Designing a nanobody against UPF0248 protein A7316_03630

The target is UPF0248 protein A7316_03630, from unclassified Candidatus Altiarchaeales.

Target sequence, possibly one domain of the protein: MGKIDFEKEVMEKDALNRIMWDPKLNPDDFEICYADRSELKRVNFSDIRVDGDFMVMGDKIIPVHRIRKIIRKGRVVWDKRRV

Starting nanobody, numbered straight along the chain rather than by an antibody scheme: QVQLQESGGGLVQPGGSLRLSCTASESISSFKIMGWYRQISGKERELVARIRIKFDITDYSDSVKGRFTITRDNTKNTVYLQMNSLKRGDTAVYYCNAHLTVGGRNYDIWGQGTQVTVSS

Nothing here rests on a binding measurement; every structure and every effect is a prediction.

Does Phe55Val, in the binder's CDR2 loop, disrupt association with the target? Yes, association is predicted to weaken relative to the starting design, our reference. Phe55 lies against the target's Pro27 and Asp28, while the shorter valine reaches only Pro27. New contacts appear nearby: the binder's Arg52 hydrogen-bonds to the backbone of target Asp22, and its Lys54 and Ile57 rest on target Asp28 and Phe45, respectively. These apparently do not make up for the broad face of an aromatic ring, and Phe55 stays.

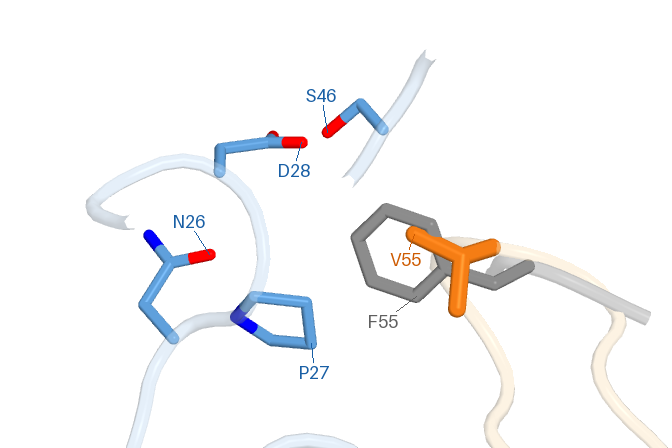
Phe55Val beside the target's Asn26, Pro27, Asp28 and Ser46, with the old side chain in gray, the new one in orange and target residues in blue. Throughout, dashed lines are the polar contacts of just the one model drawn; a bond that most other predictions lack is treated as absent in the text.

What would you predict for complex formation with Arg52Lys, also in CDR2? It is predicted to be strongly disfavoured. Arg52 hydrogen-bonds to the backbone of the target's Met20 and Leu25 and lies against Trp21 and Pro27. With lysine, the binder has no reliable modelled position on the target. Lysine keeps the positive charge, so charge alone seems insufficient. Arginine's flat guanidinium group can donate hydrogen bonds in several directions, which probably lets it bridge separate backbone carbonyls.

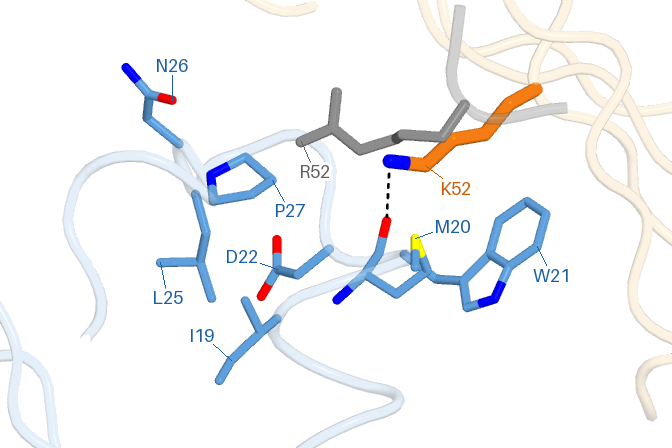
Arg52Lys with the surrounding target residues, including Met20, Trp21, Leu25 and Pro27.

Does Ile51Tyr, one step back along CDR2, make the binder stick better? No, predicted binding gets worse. Ile51 only grazes the target's Trp21, yet the tyrosine variant cannot be placed on the target with confidence. In nanobodies this residue commonly points into the binder's own body, so a change of shape could unsettle the neighbouring residues that face the target.

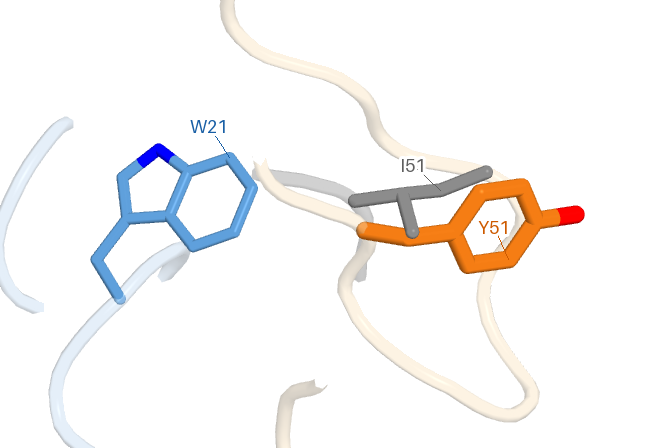
Ile51Tyr and the target's Trp21.

How does the CDR2 variant Ile57Val stack up against the reference? It comes out ahead on predicted binding. Ile57 touches both Met20 and Trp21 of the target, whereas valine, shorter by one carbon, touches Met20 alone. Losing a contact does not itself explain a gain. Perhaps the smaller residue leaves more room for the other binder side chains gathered around Trp21. Val57 is carried forward, and this variant becomes the reference.

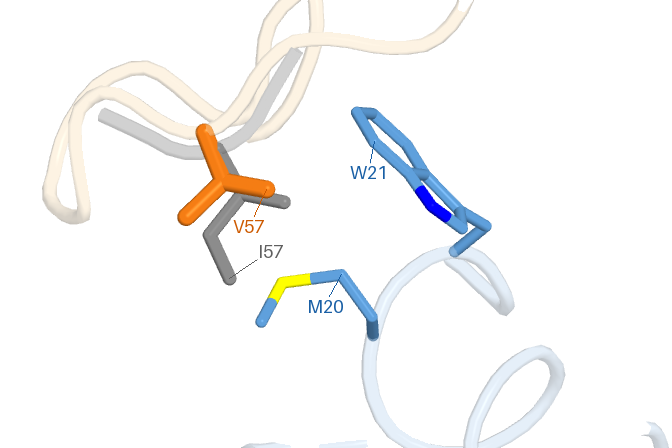
Ile57Val next to the target's Met20 and Trp21.

What does Thr101Asn, in the binder's CDR3, do to affinity? It leaves predicted affinity about where it was. Neither threonine nor asparagine makes a lasting contact with the target, and exchanging one small polar residue for another at such a position would be expected to matter little. The reference keeps Thr101.

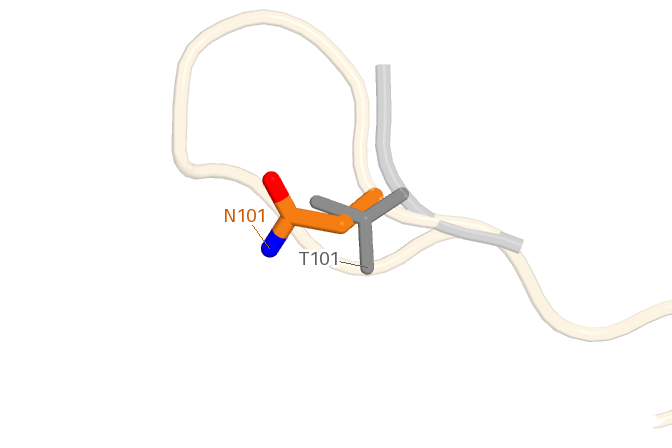
Thr101Asn, with no target residue near enough to be drawn.

Does Arg52Ser disrupt association with the target? Yes, and the predicted disruption is large. In the current reference, Arg52 bonds to the backbone of target Met20 and Leu25 while resting against Met20, Trp21 and Pro27. The serine variant yields no trustworthy arrangement of the complex. Serine can donate a hydrogen bond, but it is presumably far too short to span this site, and it offers almost no surface for packing.

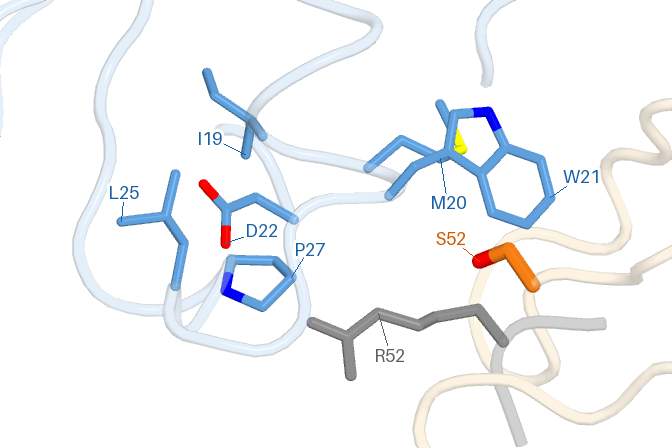
Arg52Ser facing the target's Met20, Trp21, Leu25 and Pro27.

How would you expect Ile51Leu to affect complex formation? The prediction is that it is heavily disfavoured. Leucine brushes the target's Trp21 just as lightly as isoleucine does, so the contacts do not account for the drop. The two are isomers that differ in where the side chain branches. Since tyrosine also fares badly here, a reasonable inference is that CDR2 depends on isoleucine's particular shape, branched close to the backbone, for support.

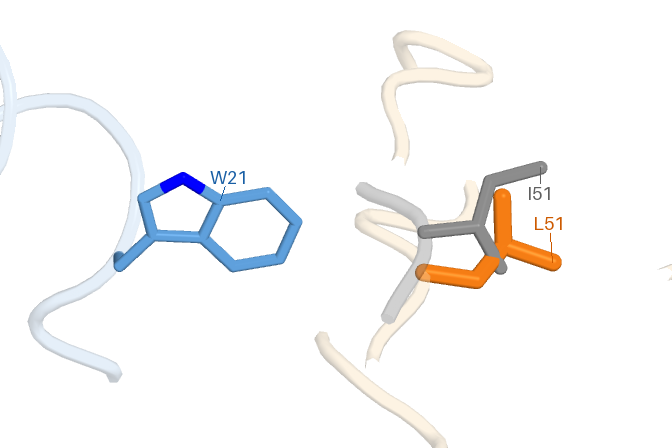
Ile51Leu near the target's Trp21.

Would Arg105Glu, in CDR3, help the binder hold on to the target? No, the modelled binding is weaker. Neither arginine nor glutamate is in steady touch with the target, so no lost contact explains this. Reversing a charge could alter longer-range electrostatics or the way CDR3 sits, but both ideas are conjecture. Arg105 remains.

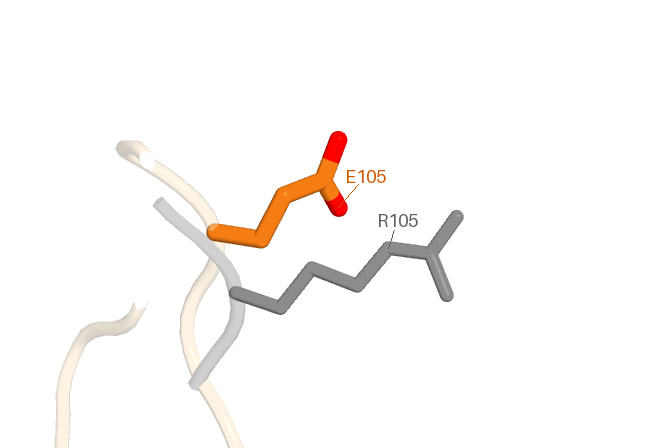
Arg105Glu, which has no target residue close enough to show.

Where does Arg52Phe stand against the reference? It falls far behind in predicted binding. Arginine's backbone bonds to target Met20 and Leu25 and its packing around Trp21 and Pro27 give way to a complex whose geometry is uncertain. A phenyl ring is large and flat, but it cannot donate those hydrogen bonds. Taken with lysine and serine, this suggests that the site needs reach, a flat shape and hydrogen-bond donors in the same side chain.

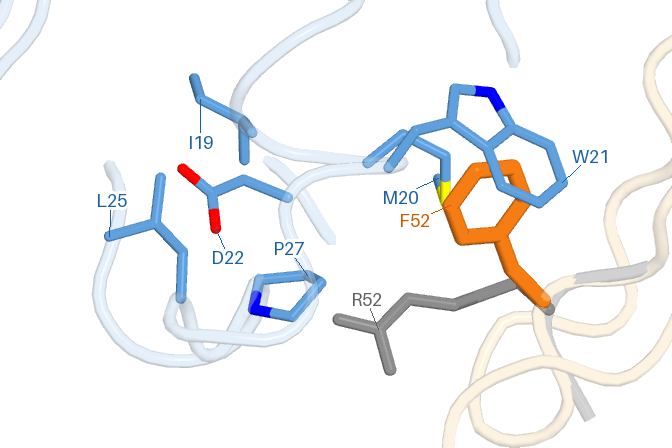
Arg52Phe, with the variant laid onto the earlier design's pose, among the target's Met20, Trp21, Leu25 and Pro27.

And what does Arg50Leu, at the start of CDR2, do to affinity? It sharply reduces predicted affinity. Arg50 lies against the target's Trp21, and with leucine the binder finds no convincing placement. A hydrophobic residue might seem a natural partner for tryptophan, but arginine is longer and can lay its positive charge over an aromatic ring. Such a cation–π interaction may be what leucine cannot replace.

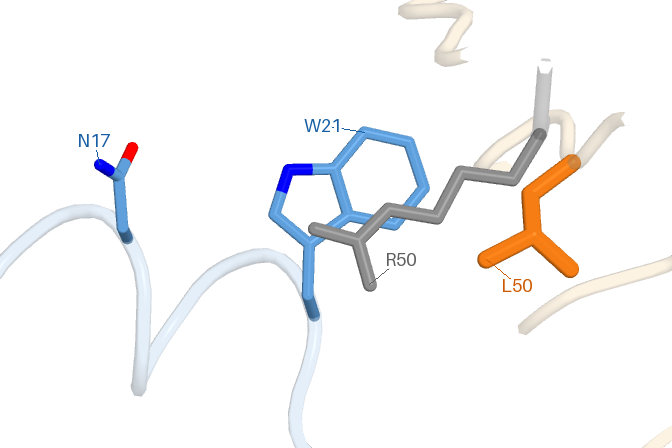
Arg50Leu with the target's Asn17 and Trp21.

Does Ile33Trp, in the binder's CDR1, interfere with association? Yes, association is predicted to suffer greatly. Ile33 nestles against the target's Trp21 and Pro23, providing a nonpolar surface for both rings. With tryptophan in its place, how the two proteins meet becomes unclear. The likely trouble is that the bulky indole does not fit the space that isoleucine occupies.

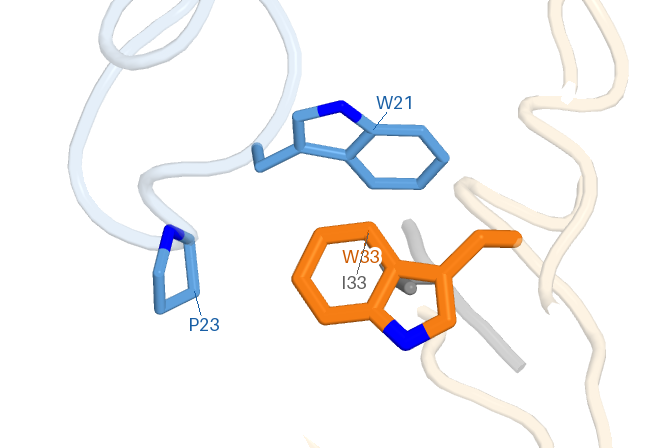
Ile33Trp against the target's Trp21 and Pro23.

What is your forecast for complex formation with Ile33Pro? It is predicted to be disfavoured, though less severely than with tryptophan. Proline keeps the contacts with target Trp21 and Pro23. Elsewhere, the binder's Phe55 picks up contacts with target Met20 and Ser46, while its Arg52 loses the hydrogen bond to the Leu25 backbone. Proline seems compact enough to fit but may shift the binder a little, trading a well-aimed polar bond for less useful packing.

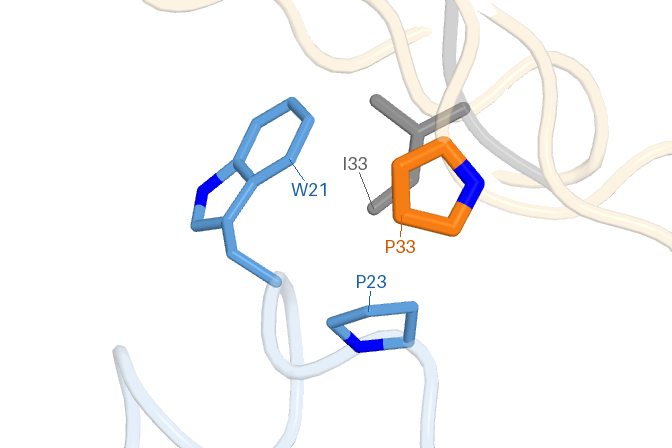
Ile33Pro beside the target's Trp21 and Pro23.

Does Ile33Phe give the binder a better grip? No, predicted binding is much worse. Where isoleucine sits against target Trp21 and Pro23, phenylalanine leaves the model without a dependable binding position. Aromatic rings often pair well with tryptophan and proline, but only when there is room for them, and here there appears to be little.

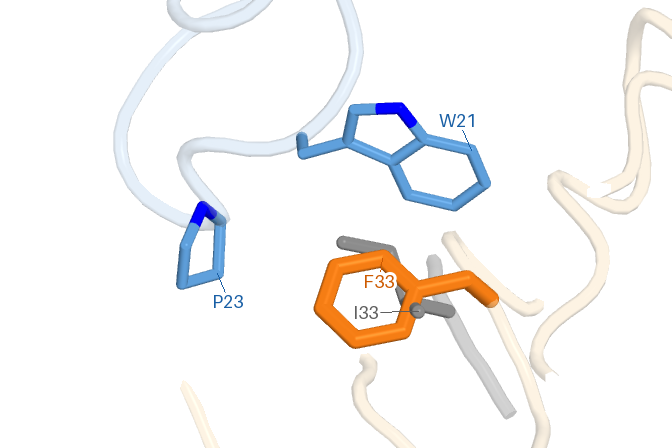
Ile33Phe with the target's Trp21 and Pro23.

How does Ile33Leu compare with the reference? It trails by a wide margin in predicted binding. Isoleucine's fit against target Trp21 and Pro23 is again replaced by an uncertain complex. Leucine has the same volume as isoleucine, so size cannot be the whole story. Leucine, phenylalanine and tryptophan all branch farther from the backbone, whereas isoleucine and proline keep their bulk close to it, and that may be what this spot requires. Ile33 stays.

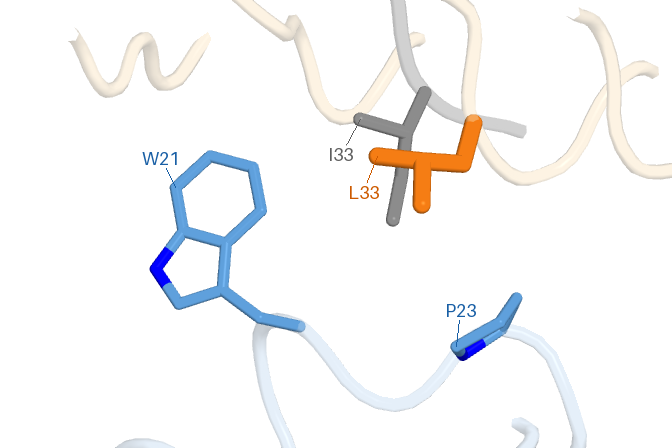
Ile33Leu alongside the target's Trp21 and Pro23.

What becomes of affinity with Lys54Val, in CDR2? Predicted affinity drops steeply. Lys54 forms a salt bridge with the target's Asp28, while valine, short and uncharged, makes no persistent contact at all. The binder's Lys32 in CDR1 also loses the hydrogen bond it makes in the reference to the backbone of target Pro23. The charge pair may therefore help to hold the binder in position, as well as supplying attraction of its own.

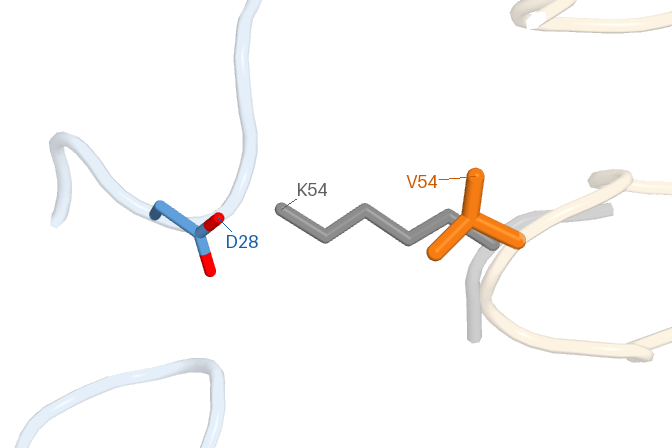
Lys54Val opposite the target's Asp28.

Does His99Phe, in CDR3, disrupt the binder's association with the target? Yes, the computed association is poorer. Both histidine and phenylalanine rest on the target's Pro23, so the contacts alone do not tell them apart. Histidine's smaller, polar ring may simply suit these surroundings better, and the reference retains it.

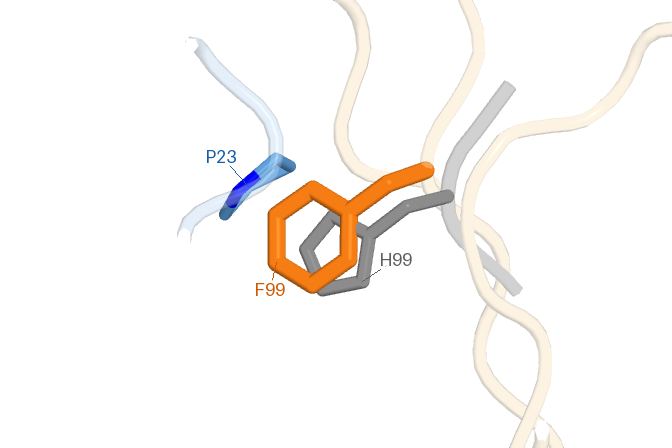
His99Phe at the target's Pro23.

What do you predict for complex formation with Asn106Leu, also in CDR3? It is predicted to be favoured. Asn106 scarcely reaches the target's Lys24, whereas leucine settles against both Pro23 and Lys24. Proline's ring and the hydrocarbon stem of lysine offer a nonpolar surface, which leucine probably covers better than a polar amide can. Leu106 is kept, and this variant becomes the reference.

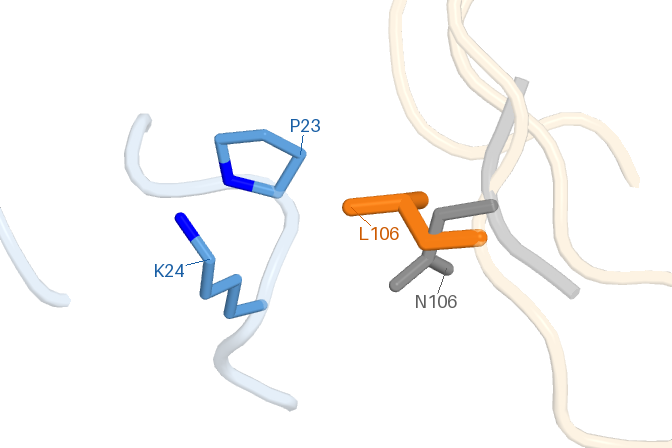
Asn106Leu with the target's Pro23 and Lys24.

The best design overall thus combines Ile57Val and Asn106Leu. Its predicted binding is far better than that of the starting nanobody, although the modelled interface is only moderately confident.

Final sequence: QVQLQESGGGLVQPGGSLRLSCTASESISSFKIMGWYRQISGKERELVARIRIKFDVTDYSDSVKGRFTITRDNTKNTVYLQMNSLKRGDTAVYYCNAHLTVGGRLYDIWGQGTQVTVSS

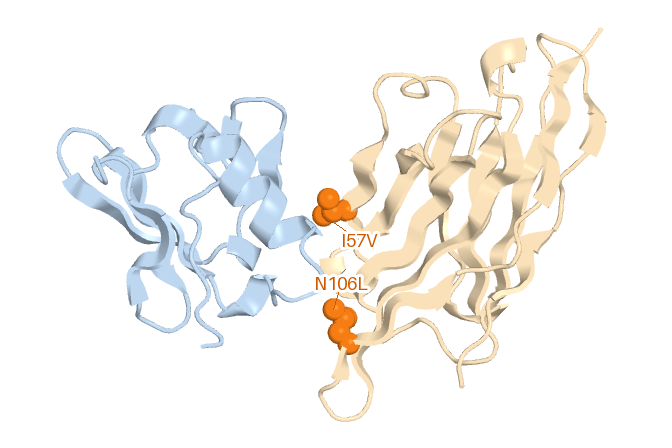
The whole final complex, with the target in pale blue, the binder in pale orange and the side chains that differ from the start as orange spheres.

So what does this target want from a binder? The predictions favour one that grips the stretch from Met20 to Asp28, where a loop runs between helical segments. Arginine at binder position 52 is central, bonding to the target backbone at Met20 and Leu25, and a lysine at 54 supplies the positive partner for target Asp28. Target Trp21 is surrounded by the binder's Arg50, Arg52, Asp59 and Ile33, the last apparently needed for its compact, branched shape. Target Pro23 is met by binder Ile33 and His99, with Lys32 bonding to its backbone. Around these, the predictions favour an aromatic ring at binder position 55 over target Pro27 and Asp28, a small hydrophobic valine at 57 against Met20, and leucine at 106 across Pro23 and Lys24.

They argue against replacing the binder's Arg50, Arg52 or Lys54, putting leucine, proline or an aromatic ring at 33, shrinking Phe55 to valine, or exchanging His99 for phenylalanine. They also favour keeping Ile51 and Arg105, which make little or no contact with the target, while position 101 tolerates asparagine. Even swaps that look conservative, such as arginine to lysine or isoleucine to leucine, can carry a large predicted cost against this target.